Biochemist: The target is a histidine kinase from Corynebacterium, possibly just one domain of it: MQVPEESDTPPLSVQRVRRVLSARQIEYLTAESGDTGVEFDEVTCWISVGADVLTIRADWPGTLPIERLEDVRTLLRRWHAEHYWPTASFGVRDDGSVTVSAQCAYDFESGAADRQIDSAAAMSCAKINELFREVSGL

The starting design is an 89-residue minibinder: MDVEELIEKVKELGKEARKKRRNPDYYVEVDRNGNAFINALQDYIKDVIEELLKDASKEEIDELIEEAKNYPSEDAFFLVAVLEIIKNR

A model of the two together, with the target as the first chain:
Amino acid sequence: MQVPEESDTPPLSVQRVRRVLSARQIEYLTAESGDTGVEFDEVTCWISVGADVLTIRADWPGTLPIERLEDVRTLLRRWHAEHYWPTASFGVRDDGSVTVSAQCAYDFESGAADRQIDSAAAMSCAKINELFREVSGL
Amino acid sequence: MDVEELIEKVKELGKEARKKRRNPDYYVEVDRNGNAFINALQDYIKDVIEELLKDASKEEIDELIEEAKNYPSEDAFFLVAVLEIIKNR
């Protein structure tokens, strides 16, 4: 019988996130901030670690004209009634174009297993892409 | 209680909570407080699940965790996060 590793849920860290991605043979980007980027299609999901919180954030690569703002608001309201993740928001640029951003955050106060980090990243990217497909269909 | 019953419990509690969820408006500041909904819900669900599993061993909780990972739903993922917290008590 093999003895379990020292801790089942070691503390979250950037190095562990990157190790989990590397174990899955997923290439990642590194930012000067220390964030780790994973590309899916035209979307980059940025992963950050702070104060035991794993955060995955992405920006929808398109824009919509200001006339579509209420459609975006309605979509996001429905999204939040139906889903835990991601939390989505919109912005309006100076030129009136509407943007959409999405974020997932996972509080691993008690630490996280490698499988939890892997699952959080994978689910976050999948759900963000699902949301962004709906936004693109407006 | 098996994993499917626990997932259904999480789904039931989560659906009710989402009815009261604050929705984005013109600007949404996403920070630690932007995750306050998820954190509060996690604490509540943890208390409910912990009572349901009050007699479970760490090994039994580990088995539930491994089984829950076979379900692709957000509710199952939430359950895993909750079970990991309970196991480490």
């Amino acid at each position: 019988m093999q003895v379990p590793e020292e801790s089942d849920t070691p503390p979250l860290s950037v190095q562990r996130v990157r190790r989990v991605l590397s174990a899955r043979q997923i290439e990642y980007l590194t930012a000067e901030s220390g964030d780790t980027g994973v590309e899916f299609d035209e979307v980059t999901c940025w992963i950050s670690v702070g104060a035991d919180v794993l955060t995955i954030r992405a920006d929808w690569p398109g824009t919509l004209p200001i006339e579509r703002l209420e459609d975006v608001r309605t979509l996001l309201r429905r999204w939040h009634a139906e889903h835990y993740w991601p939390t989505a928001s919109f912005g309006v640029r100076d030129d009136g174009s509407v943007t959409v951003s999405a974020q997932c955050a996972y509080d691993f106060e008690s630490g996280a297993a490698d499988r939890q980090i892997d699952s959080a990243a994978a689910m976050s990217c999948a759900k963000i892409n699902e949301l962004f497909r709906e936004v693109s269909g407006l | 209680m098996d994993v499917e019953e626990l997932i259904e419990k999480v789904k039931e509690l989560g659906k009710e909570a989402r009815k009261k969820r604050r929705n984005p408006d013109y600007y949404v500041e996403v920070d630690r407080n932007g995750n306050a909904f998820i954190n509060a819900l996690q604490d509540y669900i943890k208390d409910v699940i912990e009572e349901l599993l009050k007699d479970a061993s760490k090994e039994e909780i580990d088995e539930l965790i491994e089984e829950a990972k076979n379900y692709p739903s957000e509710d199952a993922f939430f359950l895993v996060a909750v079970l990991e917290i309970i196991k480490n008590r």

Where do they meet?

Structural biologist: Every structure and binding verdict here is a computed prediction, with nothing measured. The helical binder covers the target's H83, Y84 and W85 loop, the preceding helix around H80, strand residues such as T87 and Y106, and a helix bearing R115, M123 and K127. Each step is judged against the working design, the best so far.

Biochemist: Compare R21L with the starting design. Which binds more tightly?

Structural biologist: The starting design, by a wide predicted margin. In binder helix 1, R21 rests against target H80 and hydrogen-bonds to T87 and the H83 backbone. Leucine is shorter, has no side-chain donors and finds no lasting partner. Binder R22 picks up contact with target H80, apparently too little to compensate.

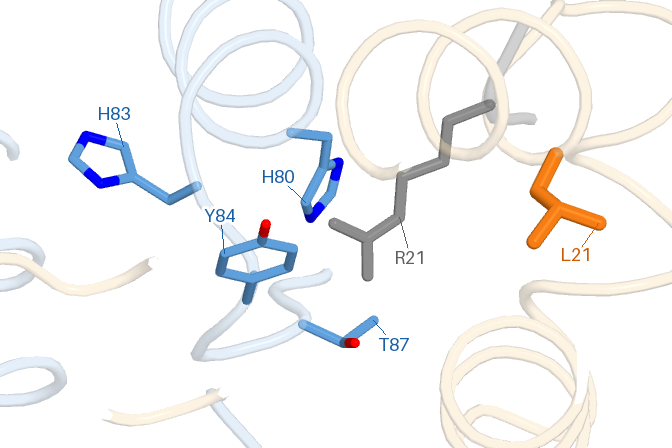
R21L beside target H80, H83, Y84 and T87, with the old side chain gray, the new one orange and target residues blue. Dashes in these pictures mark polar contacts in a single prediction; only those that persist from model to model count as bonds in the text.

Biochemist: Explain what E66D/E74D/E84I does to binding.

Structural biologist: It severely impairs predicted binding, leaving no reliable pose. Binder E66 in helix 4 and E84 in helix 5 originally pair with target R115. Binder E74, also in helix 5, pairs with target K127 and hydrogen-bonds to H83 and the Y84 and W85 backbone. Aspartate shortens the reach and isoleucine removes a charge, but their effects cannot be separated.

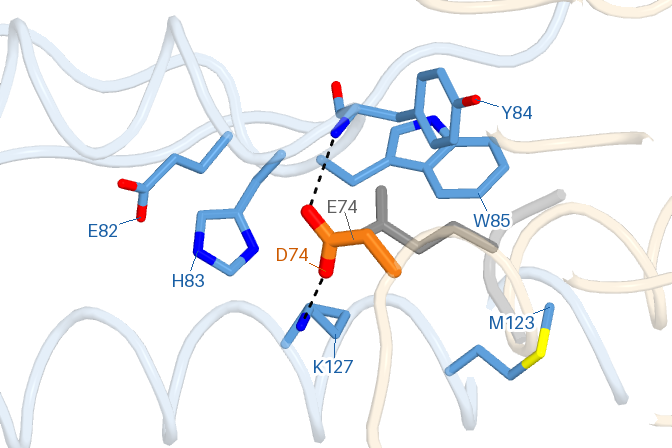
E74D among target E82, H83, Y84, W85, M123 and K127.

Biochemist: Would K11T/P24I/E74Q be preferred for engaging the target?

Structural biologist: No, the working design is predicted to bind far better, and the variant cannot be placed with confidence. Beforehand, binder K11 in helix 1 grazes target Y84, and binder P24 in helix 2 leans on target H80. Glutamine at 74 cannot form the salt bridge to target K127, one plausible contributor.

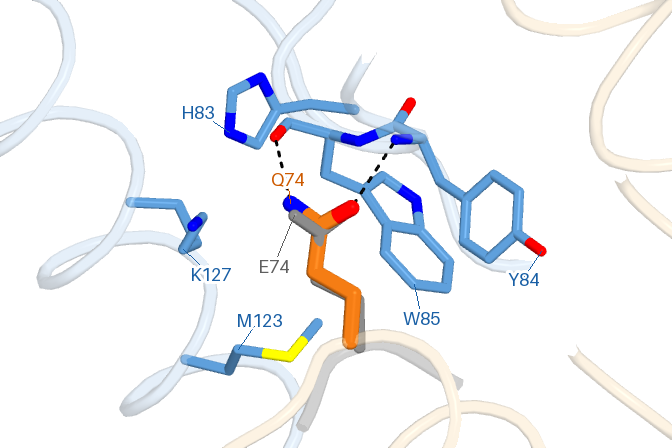
E74Q among target H83, Y84, W85, M123 and K127.

Biochemist: Suppose someone swaps in N23F. Is that an upgrade?

Structural biologist: No, a predicted downgrade. N23, in a binder loop, only brushes target R77 and H80, whereas phenylalanine settles against H80. That added contact doesn't explain the loss; perhaps asparagine suits the loop's shape better.

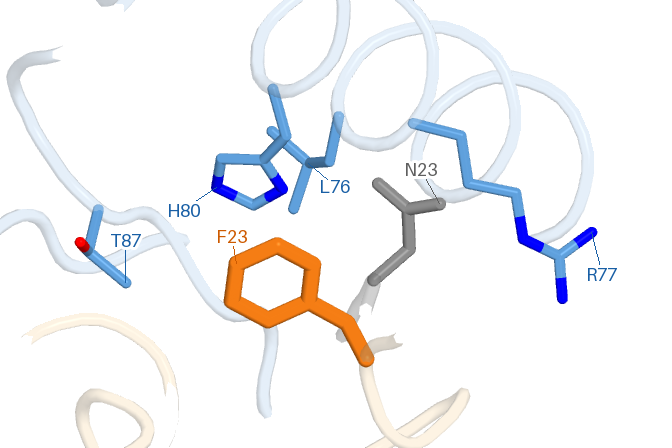
N23F near target L76, R77, H80 and T87.

Biochemist: Categorise E74D/F77I/E84R: does it enhance affinity, reduce it or neither?

Structural biologist: It greatly reduces expected affinity, and no dependable pose emerges. F77, in binder helix 5, normally nestles among target W85, Y106, S119, A120 and M123. Isoleucine offers less surface, aspartate shortens position 74, and arginine at 84 could repel target R115. Any of these might contribute.

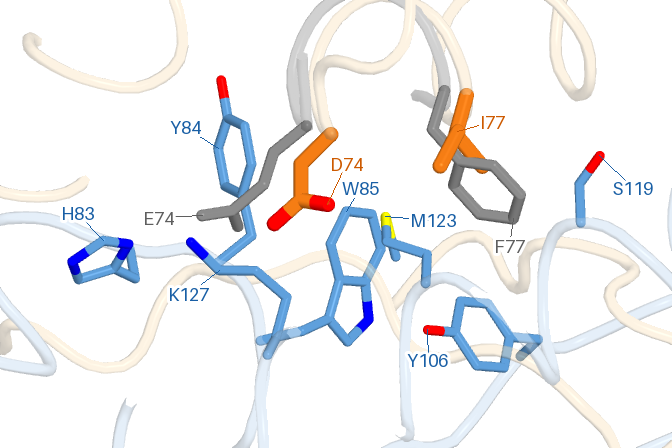
E74D/F77I overlaid on the earlier pose, with target H83, Y84, W85, Y106, S119, M123 and K127.

Biochemist: Which binds more tightly, G14Y or the working design?

Structural biologist: The working design, by a large computed margin. G14 in binder helix 1 hardly reaches target Y84. Tyrosine lies against that ring and hydrogen-bonds to the target backbone at H80 and H83. However, the binder shifts: its R18 loses a hydrogen bond to target Y84, its I38 leaves the same residue, and its E66 separates from target R115. The extra bulk probably doesn't fit the original arrangement.

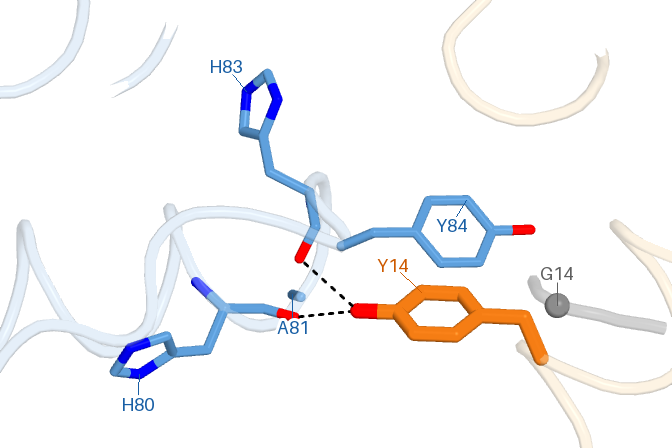
G14Y beside target H80, A81, H83 and Y84.

Biochemist: What does E84Q do to binding?

Structural biologist: It sharply weakens modelled binding, and the pose becomes uncertain. Binder E84 forms a salt bridge with target R115 and touches Q116. Glutamine is similar in size but neutral, which suggests that the charge matters in this design.

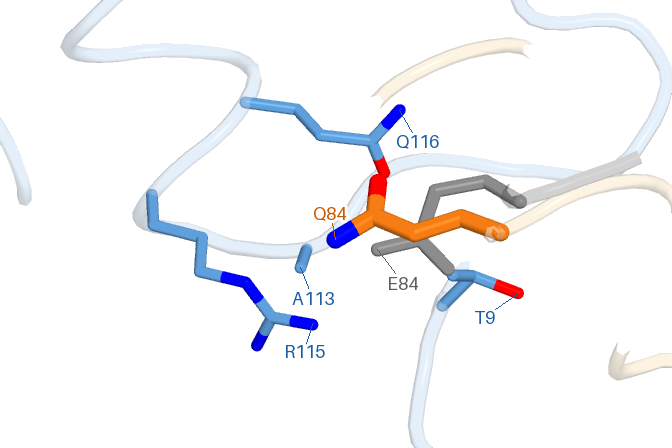
E84Q overlaid on the earlier pose, with target T9, A113, R115 and Q116.

Biochemist: Would E66S/E74K/E84G be preferable to the working design?

Structural biologist: No, it is expected to bind far worse, with no trustworthy placement. These substitutions remove the acidic partners of target R115 and K127. Lysine could also repel K127, and glycine could loosen binder helix 5, though this step isolates neither effect.

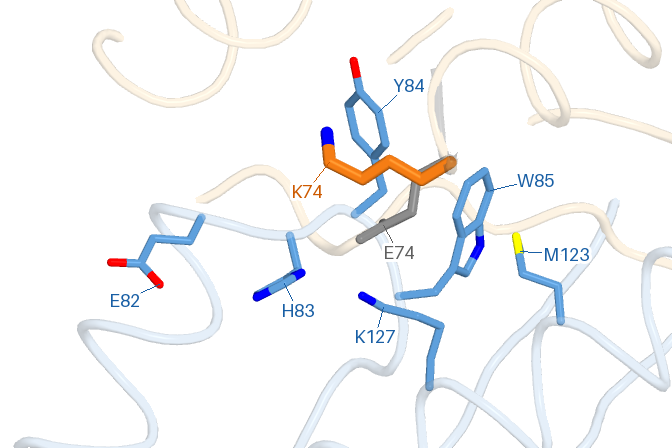
E74K overlaid on the earlier pose, with target E82, H83, Y84, W85, M123 and K127.

Biochemist: Suppose D25Y goes in. Would that be an upgrade?

Structural biologist: No, it is modelled as a downgrade. D25 in binder helix 2 pairs with target R73. Tyrosine instead hydrogen-bonds to target R77 and rests on F90, contacts that seem worth less than the salt bridge.

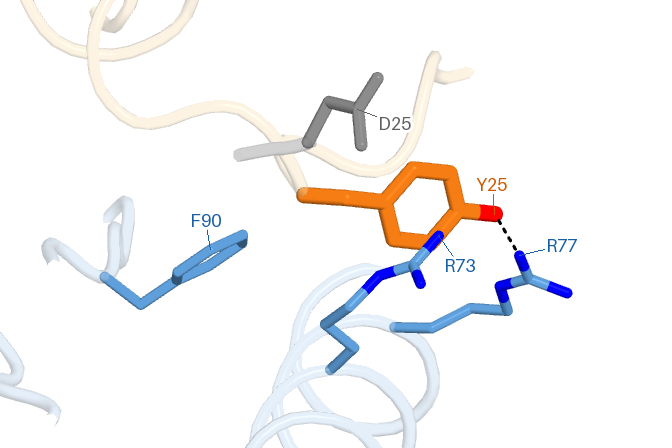
D25Y with target R73, R77 and F90.

Biochemist: Is E74L affinity-enhancing, affinity-reducing or neutral?

Structural biologist: Strongly affinity-reducing in the prediction, with no settled pose. Here binder position 74 changes alone. A leucine side chain can neither accept hydrogen bonds from the target's Y84 and W85 backbone nor pair with K127, so those polar interactions probably help anchor the starting design.

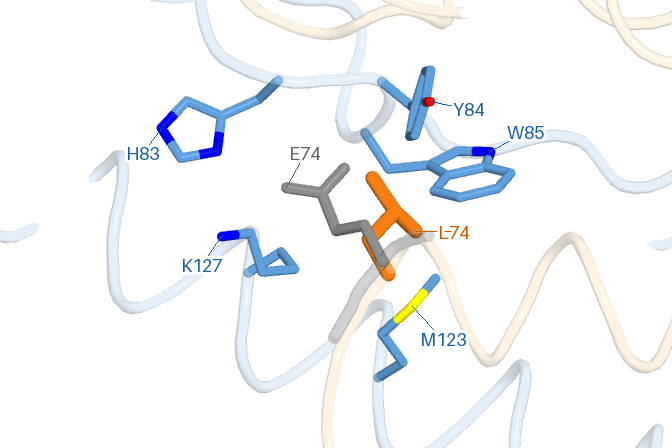
E74L overlaid on the earlier pose, with target H83, Y84, W85, M123 and K127.

Biochemist: Compare N88P with the working design. Which holds the target better?

Structural biologist: The working design is predicted to hold it far better, and the variant's placement is unresolved. N88, at the end of binder helix 5, only skims target T9 and S110, so contacts explain little. Proline lacks a backbone amide hydrogen and may distort the helix end.

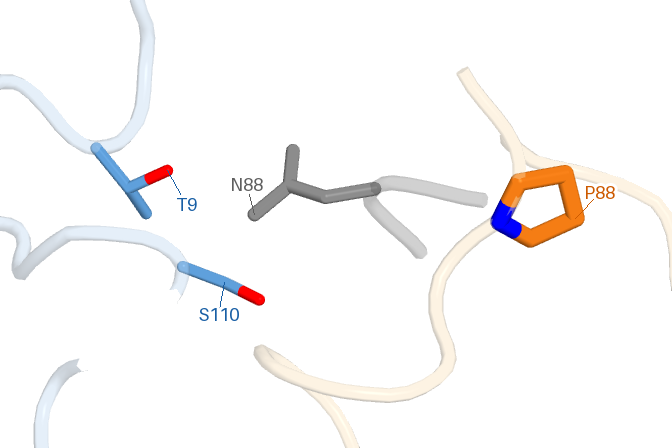
N88P overlaid on the earlier pose, with target T9 and S110.

Biochemist: Explain the effect of V10K.

Structural biologist: Computed binding falls steeply, and no convincing pose remains. V10 in binder helix 1 has only marginal contact with target Y84. A long, charged lysine might disturb the binder's own packing, but that is conjecture.

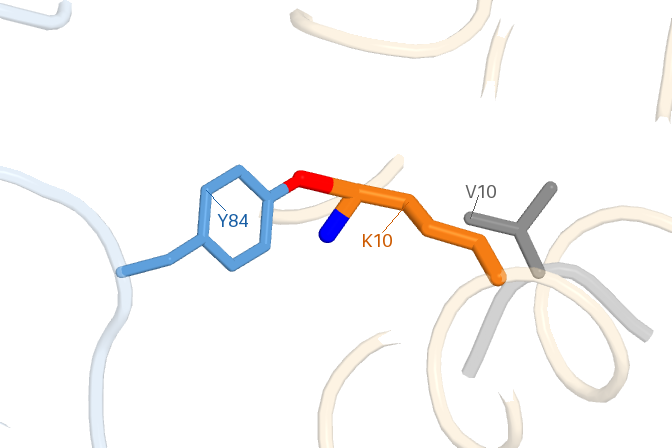
V10K near target Y84.

Biochemist: Would L41I be the preferred binder?

Structural biologist: No, the predictions favor the working design by far. L41 in binder helix 3 sits against target Y84. Isoleucine scarcely reaches it, and binder D75 also loses its packing there. Moving the branch nearer the backbone seems to spoil a close fit around the ring.

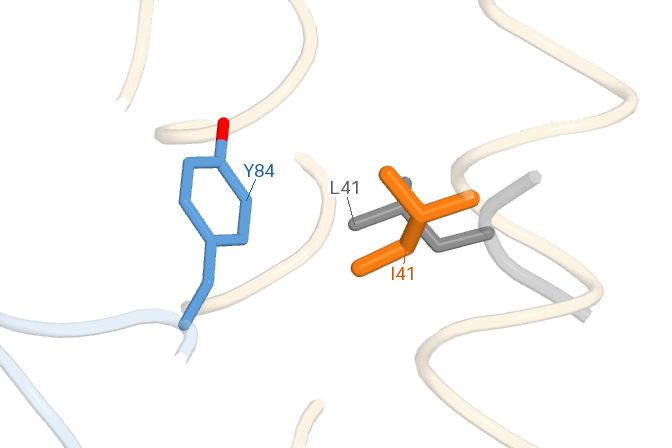
L41I beside target Y84.

Biochemist: Suppose someone substitutes E66Q. An upgrade?

Structural biologist: No, more of a wash in predicted binding. The salt bridge from binder E66 to target R115 dwindles to a glancing contact. It looks dispensable, unlike the charge on binder E84, which pairs with the same arginine.

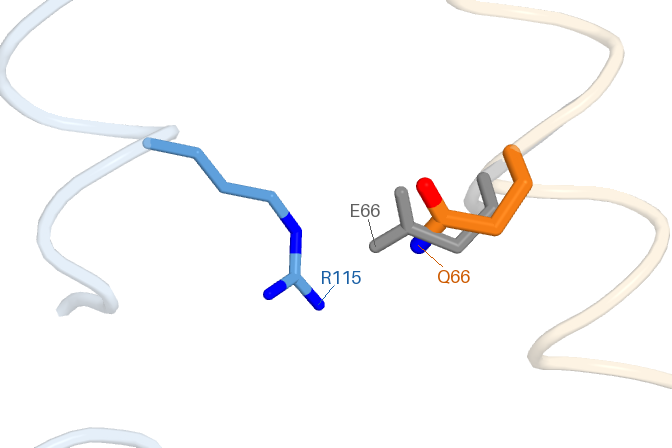
E66Q beside target R115.

Biochemist: How would you categorise F78M for affinity?

Structural biologist: As strongly enhancing predicted affinity, so it enters the working design. In binder helix 5, both phenylalanine and methionine lie against target Y84 and W85. Binder N35 gains contact with target Q103, while binder E66 loses its salt bridge. Those changes hardly explain so large a gain; flexible methionine may fit the two rings more comfortably.

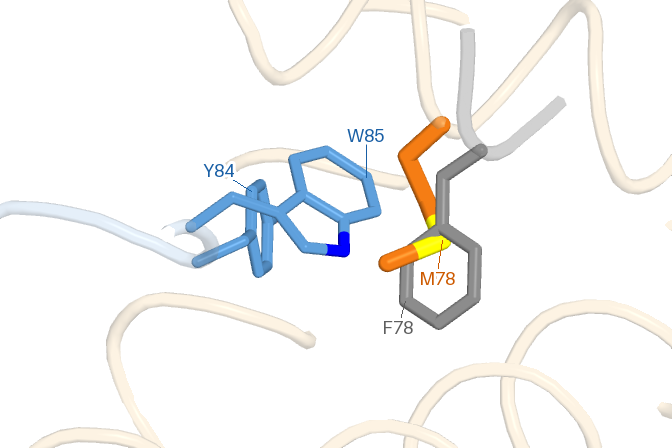
F78M with target Y84 and W85.

Biochemist: Compare G34P/N39R/K69W with that working design. Which binds more tightly?

Structural biologist: The variant is predicted to, and all three substitutions carry forward. In binder helix 3, G34 and N39 make only faint contacts, whereas proline meets target T87 and Q103, and arginine forms a salt bridge with target D107. In binder helix 4, K69 holds a positive charge near target R115; tryptophan removes it and spreads across R115, Q116 and S119.

The pose shifts too, restoring binder E66's salt bridge while binder I38 loses contact with target Y84. Each substitution looks chemically suitable, but none can take the credit alone.

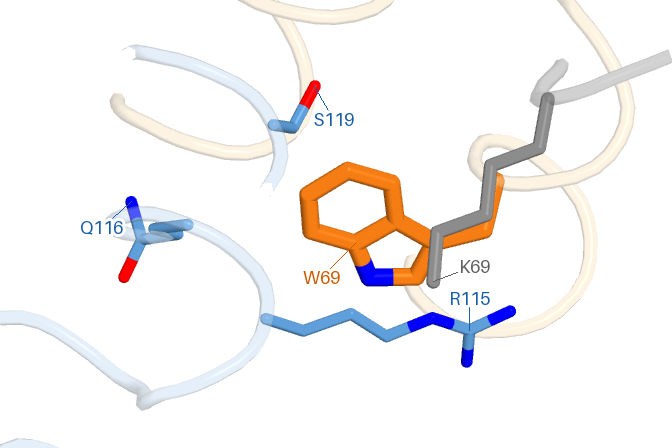
K69W with target R115, Q116 and S119.

Biochemist: What does adding Y26E do to binding?

Structural biologist: It leaves modelled binding about the same and isn't kept. Neither residue at this position in binder helix 2 keeps a consistent target contact in the current pose. Neighbouring D25 gains a salt bridge to target R77, without evident benefit.

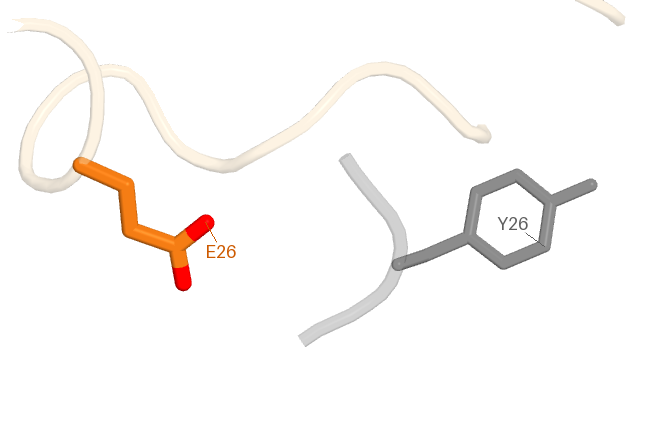
Y26E with the old binder overlaid on the new pose and no target residue close enough to draw.

Biochemist: Would R21Q/E74S/F77W be preferred over the working design?

Structural biologist: No, the working design is expected to bind better. Binder Q21 loses arginine's contacts with target H80 and T87. Binder S74 still touches target Y84 and W85 but gives up their backbone hydrogen bonds and the K127 salt bridge. Binder W77 keeps phenylalanine's neighbours and adds target F108 and a hydrogen bond to the Q116 backbone. The polar losses may outweigh those gains, although a pose does survive here without E74.

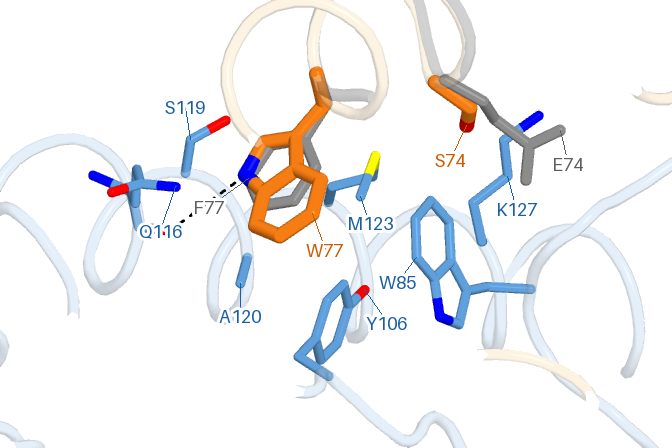
F77W/E74S with target W85, Y106, Q116, S119, A120, M123 and K127.

Biochemist: Which design comes out best overall?

Structural biologist: The one carrying G34P/N39R/K69W/F78M, predicted to bind far better than the start, with a confidently modelled interface: MDVEELIEKVKELGKEARKKRRNPDYYVEVDRNPNAFIRALQDYIKDVIEELLKDASKEEIDELIEEAWNYPSEDAFMLVAVLEIIKNR

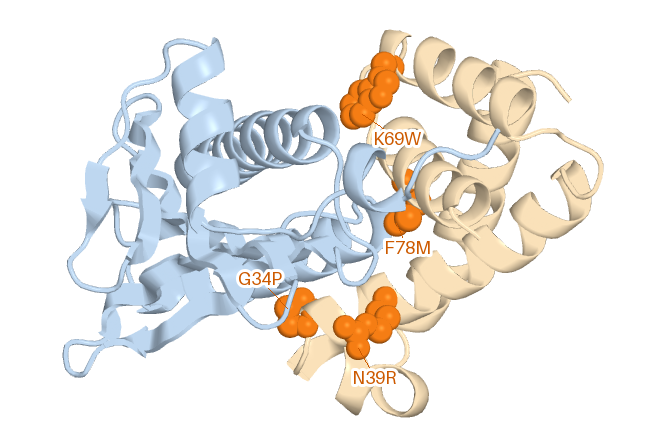
The final complex, with the target pale blue, the binder pale orange and side chains that differ from the start as orange spheres.

Biochemist: So what does this target want from a binder?

Structural biologist: The predictions favor a close hydrophobic fit around target Y84 and W85, supplied by binder L41 and M78, with aromatic F77 spanning from target W85 to the M123 helix. Beside that patch they favor long, charged side chains: binder E74 for the target's loop backbone and K127, and binder R21 for target H80 and T87.

As a set, they also favor proline at binder position 34, arginine at 39 facing target D107, and tryptophan at 69 against target R115. Glutamate at binder position 84 is preferred in the starting design, though it ends up against target T9, while the charge at binder position 66 appears optional.

They argue against bulky aromatics at binder positions 14, 23 and 25, lysine at 10, isoleucine at 41, proline at 88, and leucine in place of R21 or E74. Extra contacts alone don't ensure better predicted binding, particularly when they displace existing ones.